# Fitting an antibody to a charged helical surface

A surface that mixes acidic, basic and hydrophobic side chains poses a chemical problem: a binder must cover the nonpolar patches without burying charges that lack a partner. Here an antibody Fv meets such a site on a DUF1273 domain-containing protein from Bacillota.

Target sequence: MDIFRVSFIGHRVVYEYRQVEEELDEVIELLHRKYGFIDFNVGRNGEFDELATQAVRRFRREWEEWCELTLVEPYPVANLDIIEKSYDSVIIPTDRKCHYKAAIGERNKWLAENCDMMVVYIKRDYGGAYKCYKYAQELGVPIMNIADNIKNNYEK

Starting Fv: VH: QVQLQQPGAELVKPGASVKMSCKASGYTSTNRWMTWVKQRPGQGLEWIGDIHPYYVLKNYNEKFKSKATLTVDTSSSTAYMQLRSLTSEDSAVYYCARGADGDKFDDFGLAYWGQGTSVTVSS VL: DIVLTQSPVSLAVSLGQRATISCRASESGKRSSKKYMYWYQQKPGQAPKLLIYRASNLASGIPARFSGSGSRTDFTLTIHPVEADDVATYYCQQAMPSSSTFGGGTKLEIK

Folding the sequences together gives this model.
Amino acid sequence: MDIFRVSFIGHRVVYEYRQVEEELDEVIELLHRKYGFIDFNVGRNGEFDELATQAVRRFRREWEEWCELTLVEPYPVANLDIIEKSYDSVIIPTDRKCHYKAAIGERNKWLAENCDMMVVYIKRDYGGAYKCYKYAQELGVPIMNIADNIKNNYEK
Amino acid sequence: QVQLQQPGAELVKPGASVKMSCKASGYTSTNRWMTWVKQRPGQGLEWIGDIHPYYVLKNYNEKFKSKATLTVDTSSSTAYMQLRSLTSEDSAVYYCARGADGDKFDDFGLAYWGQGTSVTVSS
Amino acid sequence: DIVLTQSPVSLAVSLGQRATISCRASESGKRSSKKYMYWYQQKPGQAPKLLIYRASNLASGIPARFSGSGSRTDFTLTIHPVEADDVATYYCQQAMPSSSTFGGGTKLEIK
């Protein structure tokens, strides 16, 4: 049984929270039914990351033996010993010499390089999440952009 | 309540193809997995595969990968199964079925069943 | 691939008595399989009808004389007391992510 890996990347600000939550729940369920056990990679850098994390936790309550939740941080953080209790594992893919402004970008590259599929929330053609999305496309990683299935009344 | 409507019978010649429909109606439409099951006369149930319209995800029993093609048309709330290169071994009743409505996640159990399509391959 | 073995292949039970049908999976996988075990009743000329979901939960509209139990690889459907309306073939199913399989069926008759 191969472990299927999913990385989440999205904008720091999310409009239409309820629709994004519903779409994330549906995508996670669909991927579980297709692939079985999934290791989910999440960050803590914005609203989409939090919504994705909470969606995986909702899924885990129903399917606890069928997933792992991995936190991928750009650099060491205070209270890591407390934070890691909420996840199955924590990864810091950057080294200590990486400048903090570059570390998020390097973490995002790691997310794209270390998954079988990305689930993204991309509505604009700028920003770190967009850059990661384009990088994943260059790598040939399969991508689901949930923004394509959500009606956004705030960004006409 | 959810209802799954299937055509009752199809008479086909060996070597031909047949495409059968399963039209869903009720509270929840095509945003759920649809499962297909084969049953030969006097025999048990065989799982063929399932399909979901979102990102068009499909699973097939290996036995049926070269025989069956599952598709879905969300605009008409209809799932389809096409069987190709028909032989007498394909003469059977074919059911569509799906999980309970209203759950946050689809249940793997098959709460709703169509009446079945009886396919007869004339020898 | 998982093979589900049902036993007996057929049984005859007097009205009012207990019928016990077994379903055994060829692999456990070490994960709880209660979520993936289902029982169906099928009468001649009809589609199957869900009786038990997730090994032990009674489906909507199903009489309490039906019950399911078991874990890992060994599962049981029990009918008590057996009534004339219970003449049918019974199937277990293991519905796993990405794949599913049915047992061979058990035919219940009244003595």

Every structure and binding outcome here is a computed prediction, not a measurement. Numbering runs sequentially along each chain. Antibody residues are marked heavy or light, and unmarked residues belong to the target. Each step is compared with the reference, the best design so far.

## CDR-L1, CDR-L3 and the heavy-chain loops

The first step, light S32N, leaves predicted affinity about the same. The serine's backbone hydrogen bonds to E65, whereas the asparagine makes no lasting contact, which suggests that the bond is dispensable. The starting design remains the reference.

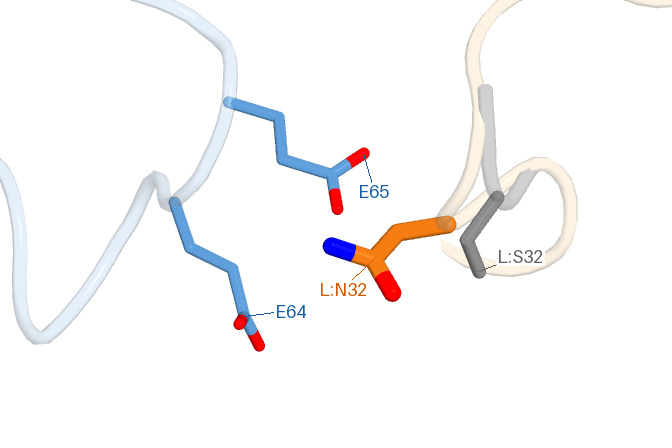
Light S32N near E64 and E65, with the old side chain gray, the new one orange and target residues blue. Only one of the repeated predictions is pictured each time, with dashes for its possible hydrogen bonds; the discussion ignores those that don't recur across predictions.

Heavy Y54N with light S98Y makes for an essentially unchanged binder in the model, and neither is kept. Heavy position 54 gives up hydrogen bonds to E23 and N149 and packing against V27 and L30, but neighboring heavy Y55 takes over much of this role. Light Y98 retains the backbone bond to R33 and adds packing against M1, Y35 and G36. Losses and gains may cancel.

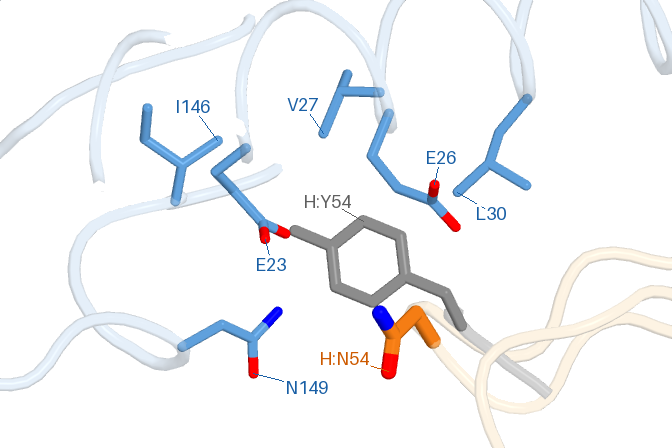
Heavy Y54N beside E23, V27, L30 and N149.

Heavy N59E/D107T is predicted to be strongly destabilizing for binding and is discarded. In the reference, heavy N59 hydrogen bonds to the R33 backbone, while heavy D107 only grazes R33. The variant has no reliable pose, so its contacts cannot show which substitution is responsible.

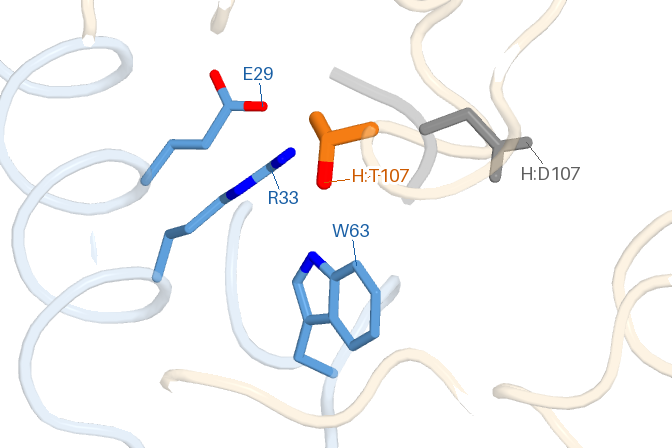
Heavy D107T, overlaid on the earlier design's pose, near E29, R33 and W63.

## CDR-H1 and the acidic helix

With heavy N31R and light S32N, predicted affinity increases. Heavy N31 scarcely reaches E26, but the longer, positively charged arginine forms salt bridges with both E23 and E26. Heavy T35 also gains a hydrogen bond to R33, while light N32 only brushes E65. Since light S32N was neutral alone, the arginine is the likelier cause. This variant becomes the reference.

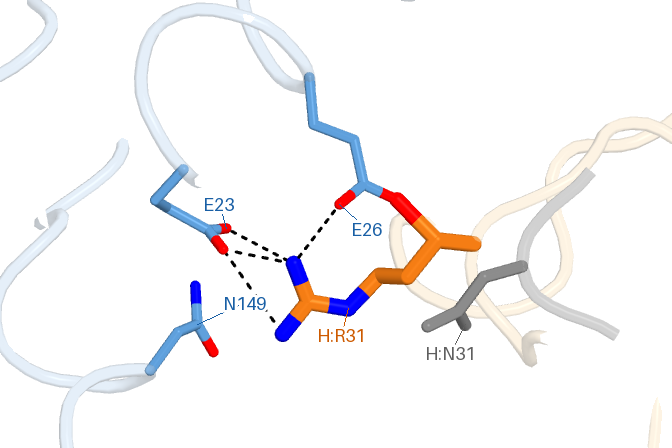
Heavy N31R with E23, E26 and N149.

Heavy R31N/W33Y makes for a far worse predicted binder, with no trustworthy pose, and is set aside. It removes the arginine that pairs with E23 and E26 and replaces the tryptophan lying against L30 and R33. The starting design held a pose with heavy N31, so suspicion falls on the tyrosine or the combination.

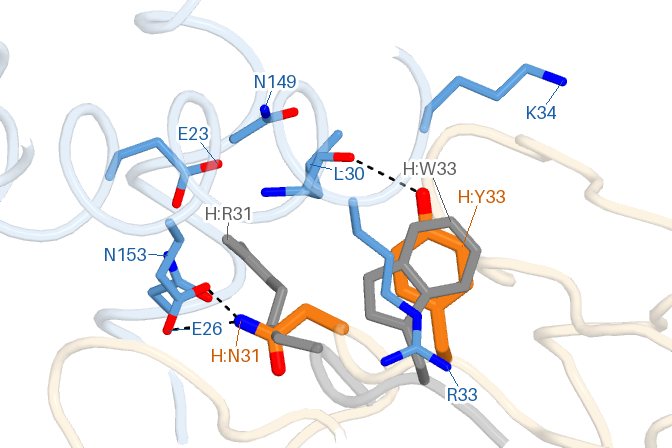
Heavy R31N/W33Y near E23, E26, L30 and R33.

## CDR-L1 and the tryptophan pair

Light K35F/Y36F is computed to be roughly neutral for binding. Light K35 loses its salt bridge and hydrogen bond to E62, and light Y36 its hydrogen bond to W66. The phenylalanines still cover W63 and W66 between them, so packing may be enough here. The reference stands.

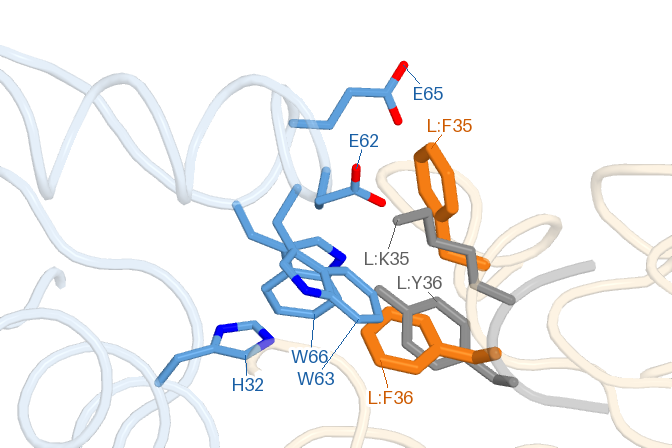
Light K35F/Y36F with E62, W63 and W66.

The light Y36K variant also maintains predicted affinity, without displacing the reference. Lysine lies against W63 and W66 as the tyrosine did, and hydrogen bonds to H32 instead of W66. Its long hydrocarbon stem can apparently stand in for a ring.

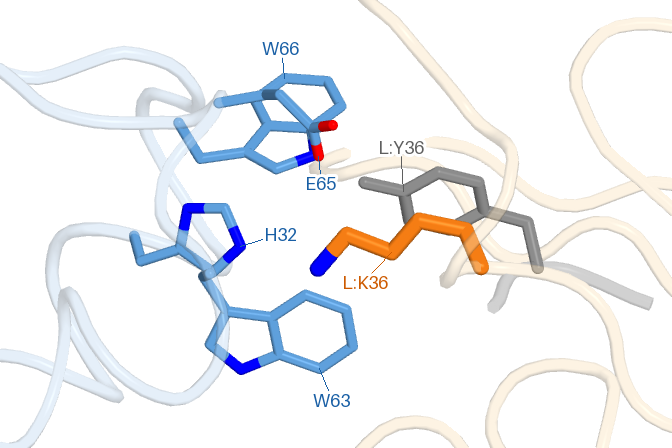
Light Y36K beside H32, W63 and W66.

## The center, around L30 and R33

Heavy W33V/D107N makes for a worse binder in the model and is dropped. Valine hardly reaches L30 and R33, which the broad indole covered, and the bond from heavy T35 to R33 disappears. Heavy N107 adds hydrogen bonds to E29 and R33, where aspartate made little contact. Lost central packing plausibly outweighs these additions, though neither substitution is tested alone.

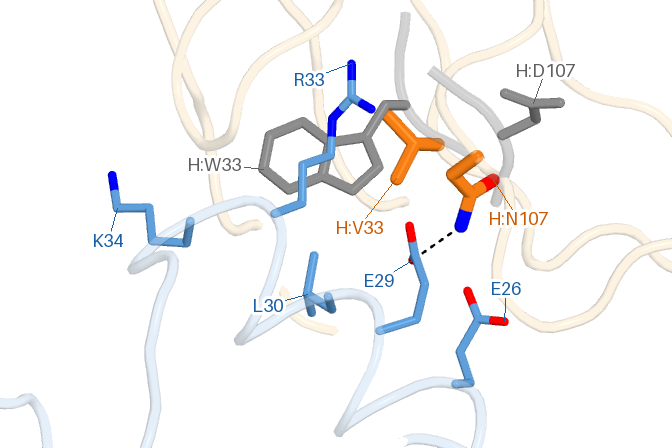
Heavy W33V/D107N with E29, L30 and R33.

Light P97K is predicted to destabilize binding severely and is not kept. The proline nestles against H32, R33, G36 and W66, whereas the lysine variant yields no dependable pose. A compact, rigid ring probably suits this recess better than a long cation placed next to R33, and it may also hold CDR-L3 in shape.

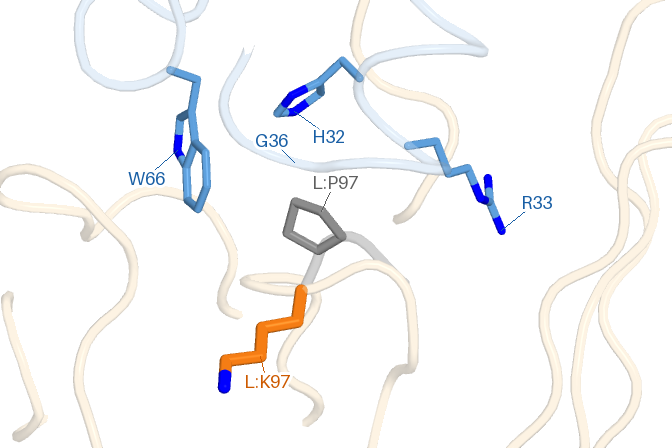
Light P97K among H32, R33, G36 and W66.

With heavy W33Y/D106S, predicted affinity falls sharply, so the reference is retained. Tyrosine still contacts L30 and R33 and adds a hydrogen bond to the L30 backbone. Heavy S106 bonds through its backbone to E29, which the aspartate only skimmed. However, heavy R31 loses its salt bridge to E26, and heavy T35 its bond to R33. These changes hardly explain so large a drop, but every variant lacking heavy W33 has fared poorly, suggesting that the indole's size and shape matter.

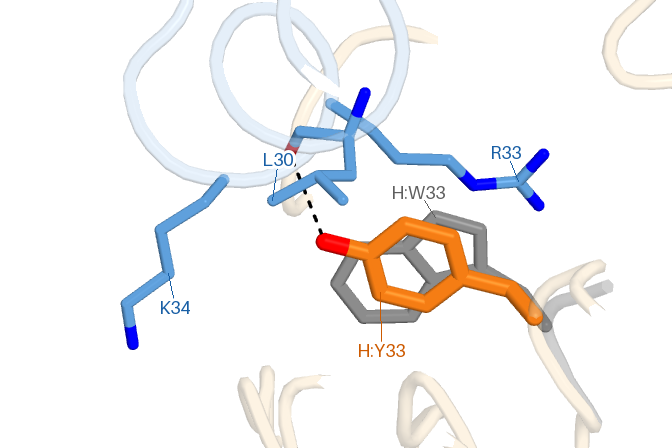
Heavy W33Y against L30, R33 and K34.

Heavy N59D makes for a weaker predicted binder and is discarded. The asparagine only lightly touches R33 and K34 in this reference. Aspartate gains a salt bridge to K34, while heavy R31 loses one to E26. The contacts leave the result unclear, though the cost of stripping water from a carboxylate could exceed the new pair's value. That would also fit the earlier variant containing heavy N59E.

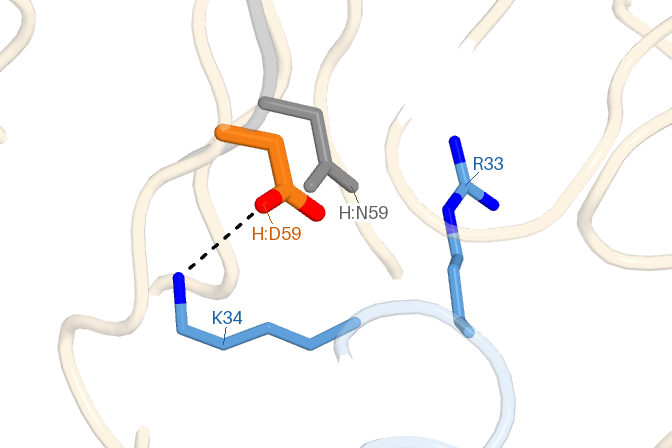
Heavy N59D beside R33 and K34.

## The rim of the interface

Light K35R is predicted to be about neutral for binding and is not adopted. Arginine reproduces the lysine's salt bridge and hydrogen bond to E62 and its packing on W63, as expected of another long, basic side chain.

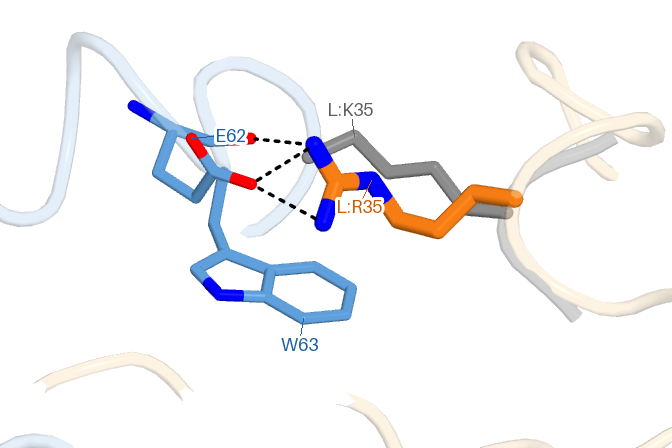
Light K35R with E62 and W63.

The heavy R32Y variant's predicted affinity is likewise maintained, and the reference stays. The arginine's salt bridge to E29 disappears, and tyrosine makes no steady contact in its place. This ion pair seems to contribute little, as is common where water competes for both partners.

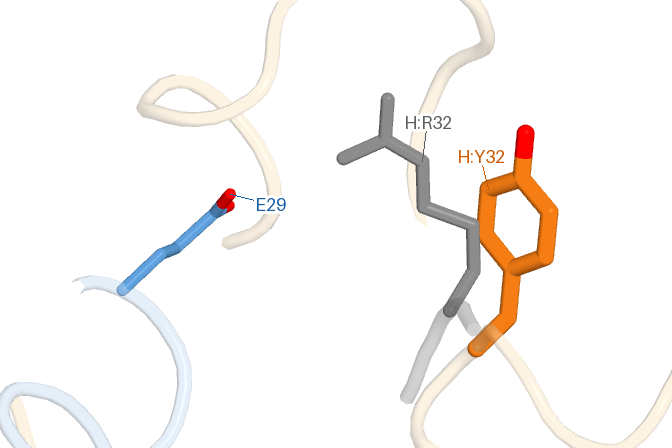
Heavy R32Y near E29.

Heavy K58S with light R31K makes for a better predicted binder and becomes the reference. Heavy position 58 keeps its backbone hydrogen bond to K34, and heavy N59 now packs against that residue. Light K31 gains a backbone bond to E65, which the arginine only grazed. Removing a positive charge near K34 may help, as may the new bond, but their contributions cannot be separated.

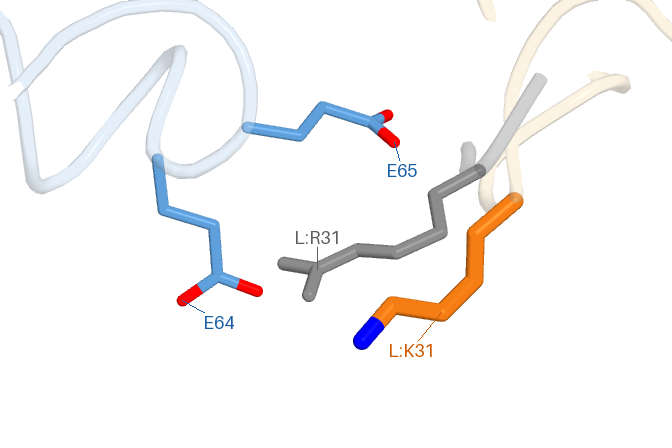
Light R31K beside E64 and E65.

Heavy R31N is computed to be destabilizing for binding and is not carried forward. Salt bridges to E23 and E26 give way to a hydrogen bond with E26, and heavy Y55 loses its bond to E23. This single substitution supports crediting the arginine for the earlier gain. Its effect is milder than that of heavy R31N/W33Y, which further implicates the loss of heavy W33.

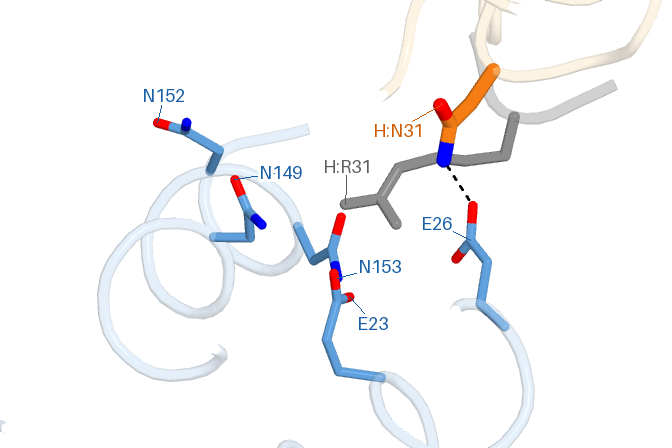
Heavy R31N with E23, E26 and N149.

With light S98K, predicted affinity increases, making this variant the reference. Lysine preserves the serine's backbone bond to R33 and adds packing against Y35. Heavy T35 regains a hydrogen bond to R33, and heavy F105 now meets R58. Light Y98 also reached Y35 without a net gain, though alongside heavy Y54N, so that packing may be only part of the explanation.

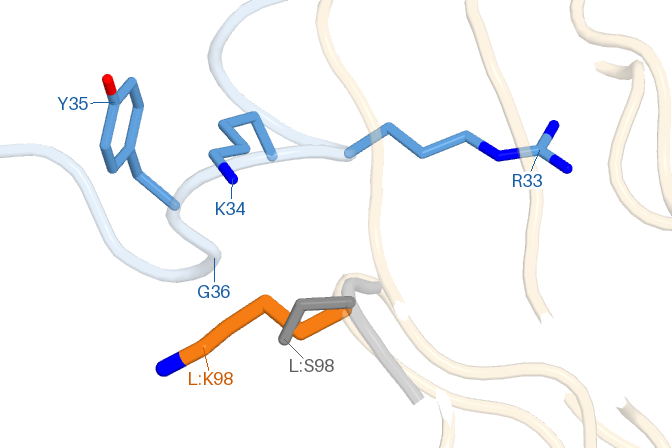
Light S98K with R33, K34, Y35 and G36.

## The whole interface

The best design carries heavy N31R/K58S and light R31K/S32N/S98K. It has a confidently modeled interface and is predicted to bind far better than the starting Fv.

Final Fv: VH: QVQLQQPGAELVKPGASVKMSCKASGYTSTRRWMTWVKQRPGQGLEWIGDIHPYYVLSNYNEKFKSKATLTVDTSSSTAYMQLRSLTSEDSAVYYCARGADGDKFDDFGLAYWGQGTSVTVSS VL: DIVLTQSPVSLAVSLGQRATISCRASESGKKNSKKYMYWYQQKPGQAPKLLIYRASNLASGIPARFSGSGSRTDFTLTIHPVEADDVATYYCQQAMPKSSTFGGGTKLEIK

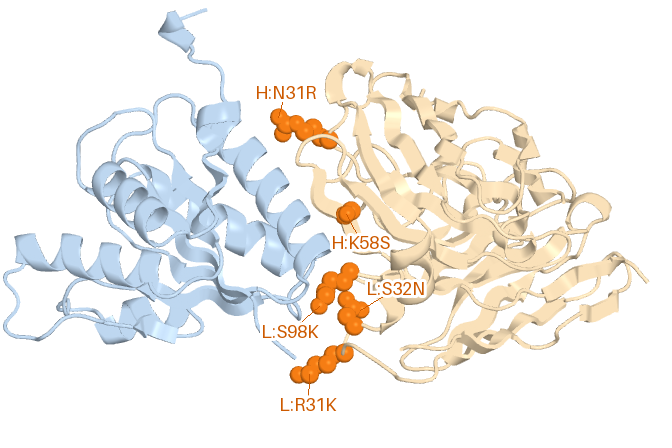
The final complex, with the target pale blue, the binder pale orange and side chains that differ from the start as orange spheres.

The predictions favor a closely fitted center: tryptophan at heavy 33 over L30 and R33, and proline at light 97 against H32, R33 and W66. Heavy D50 pairs with R33, and heavy F105 and F108 supply aromatic packing, although these three were never varied.

Around that center, the models favor arginine at heavy 31 facing E23 and E26, neutral asparagine at heavy 59, and lysine at light 98 along Y35. Serine at heavy 58 and lysine at light 31 are supported only as a pair. Light 35 and 36 accept aromatic or long basic side chains that cover the target's tryptophans, and position 32 of either chain tolerates the change tried there.

The predictions argue against shrinking heavy W33, putting lysine at light 97, or placing an acid at heavy 59. On this surface, an added salt bridge does not by itself promise better predicted binding.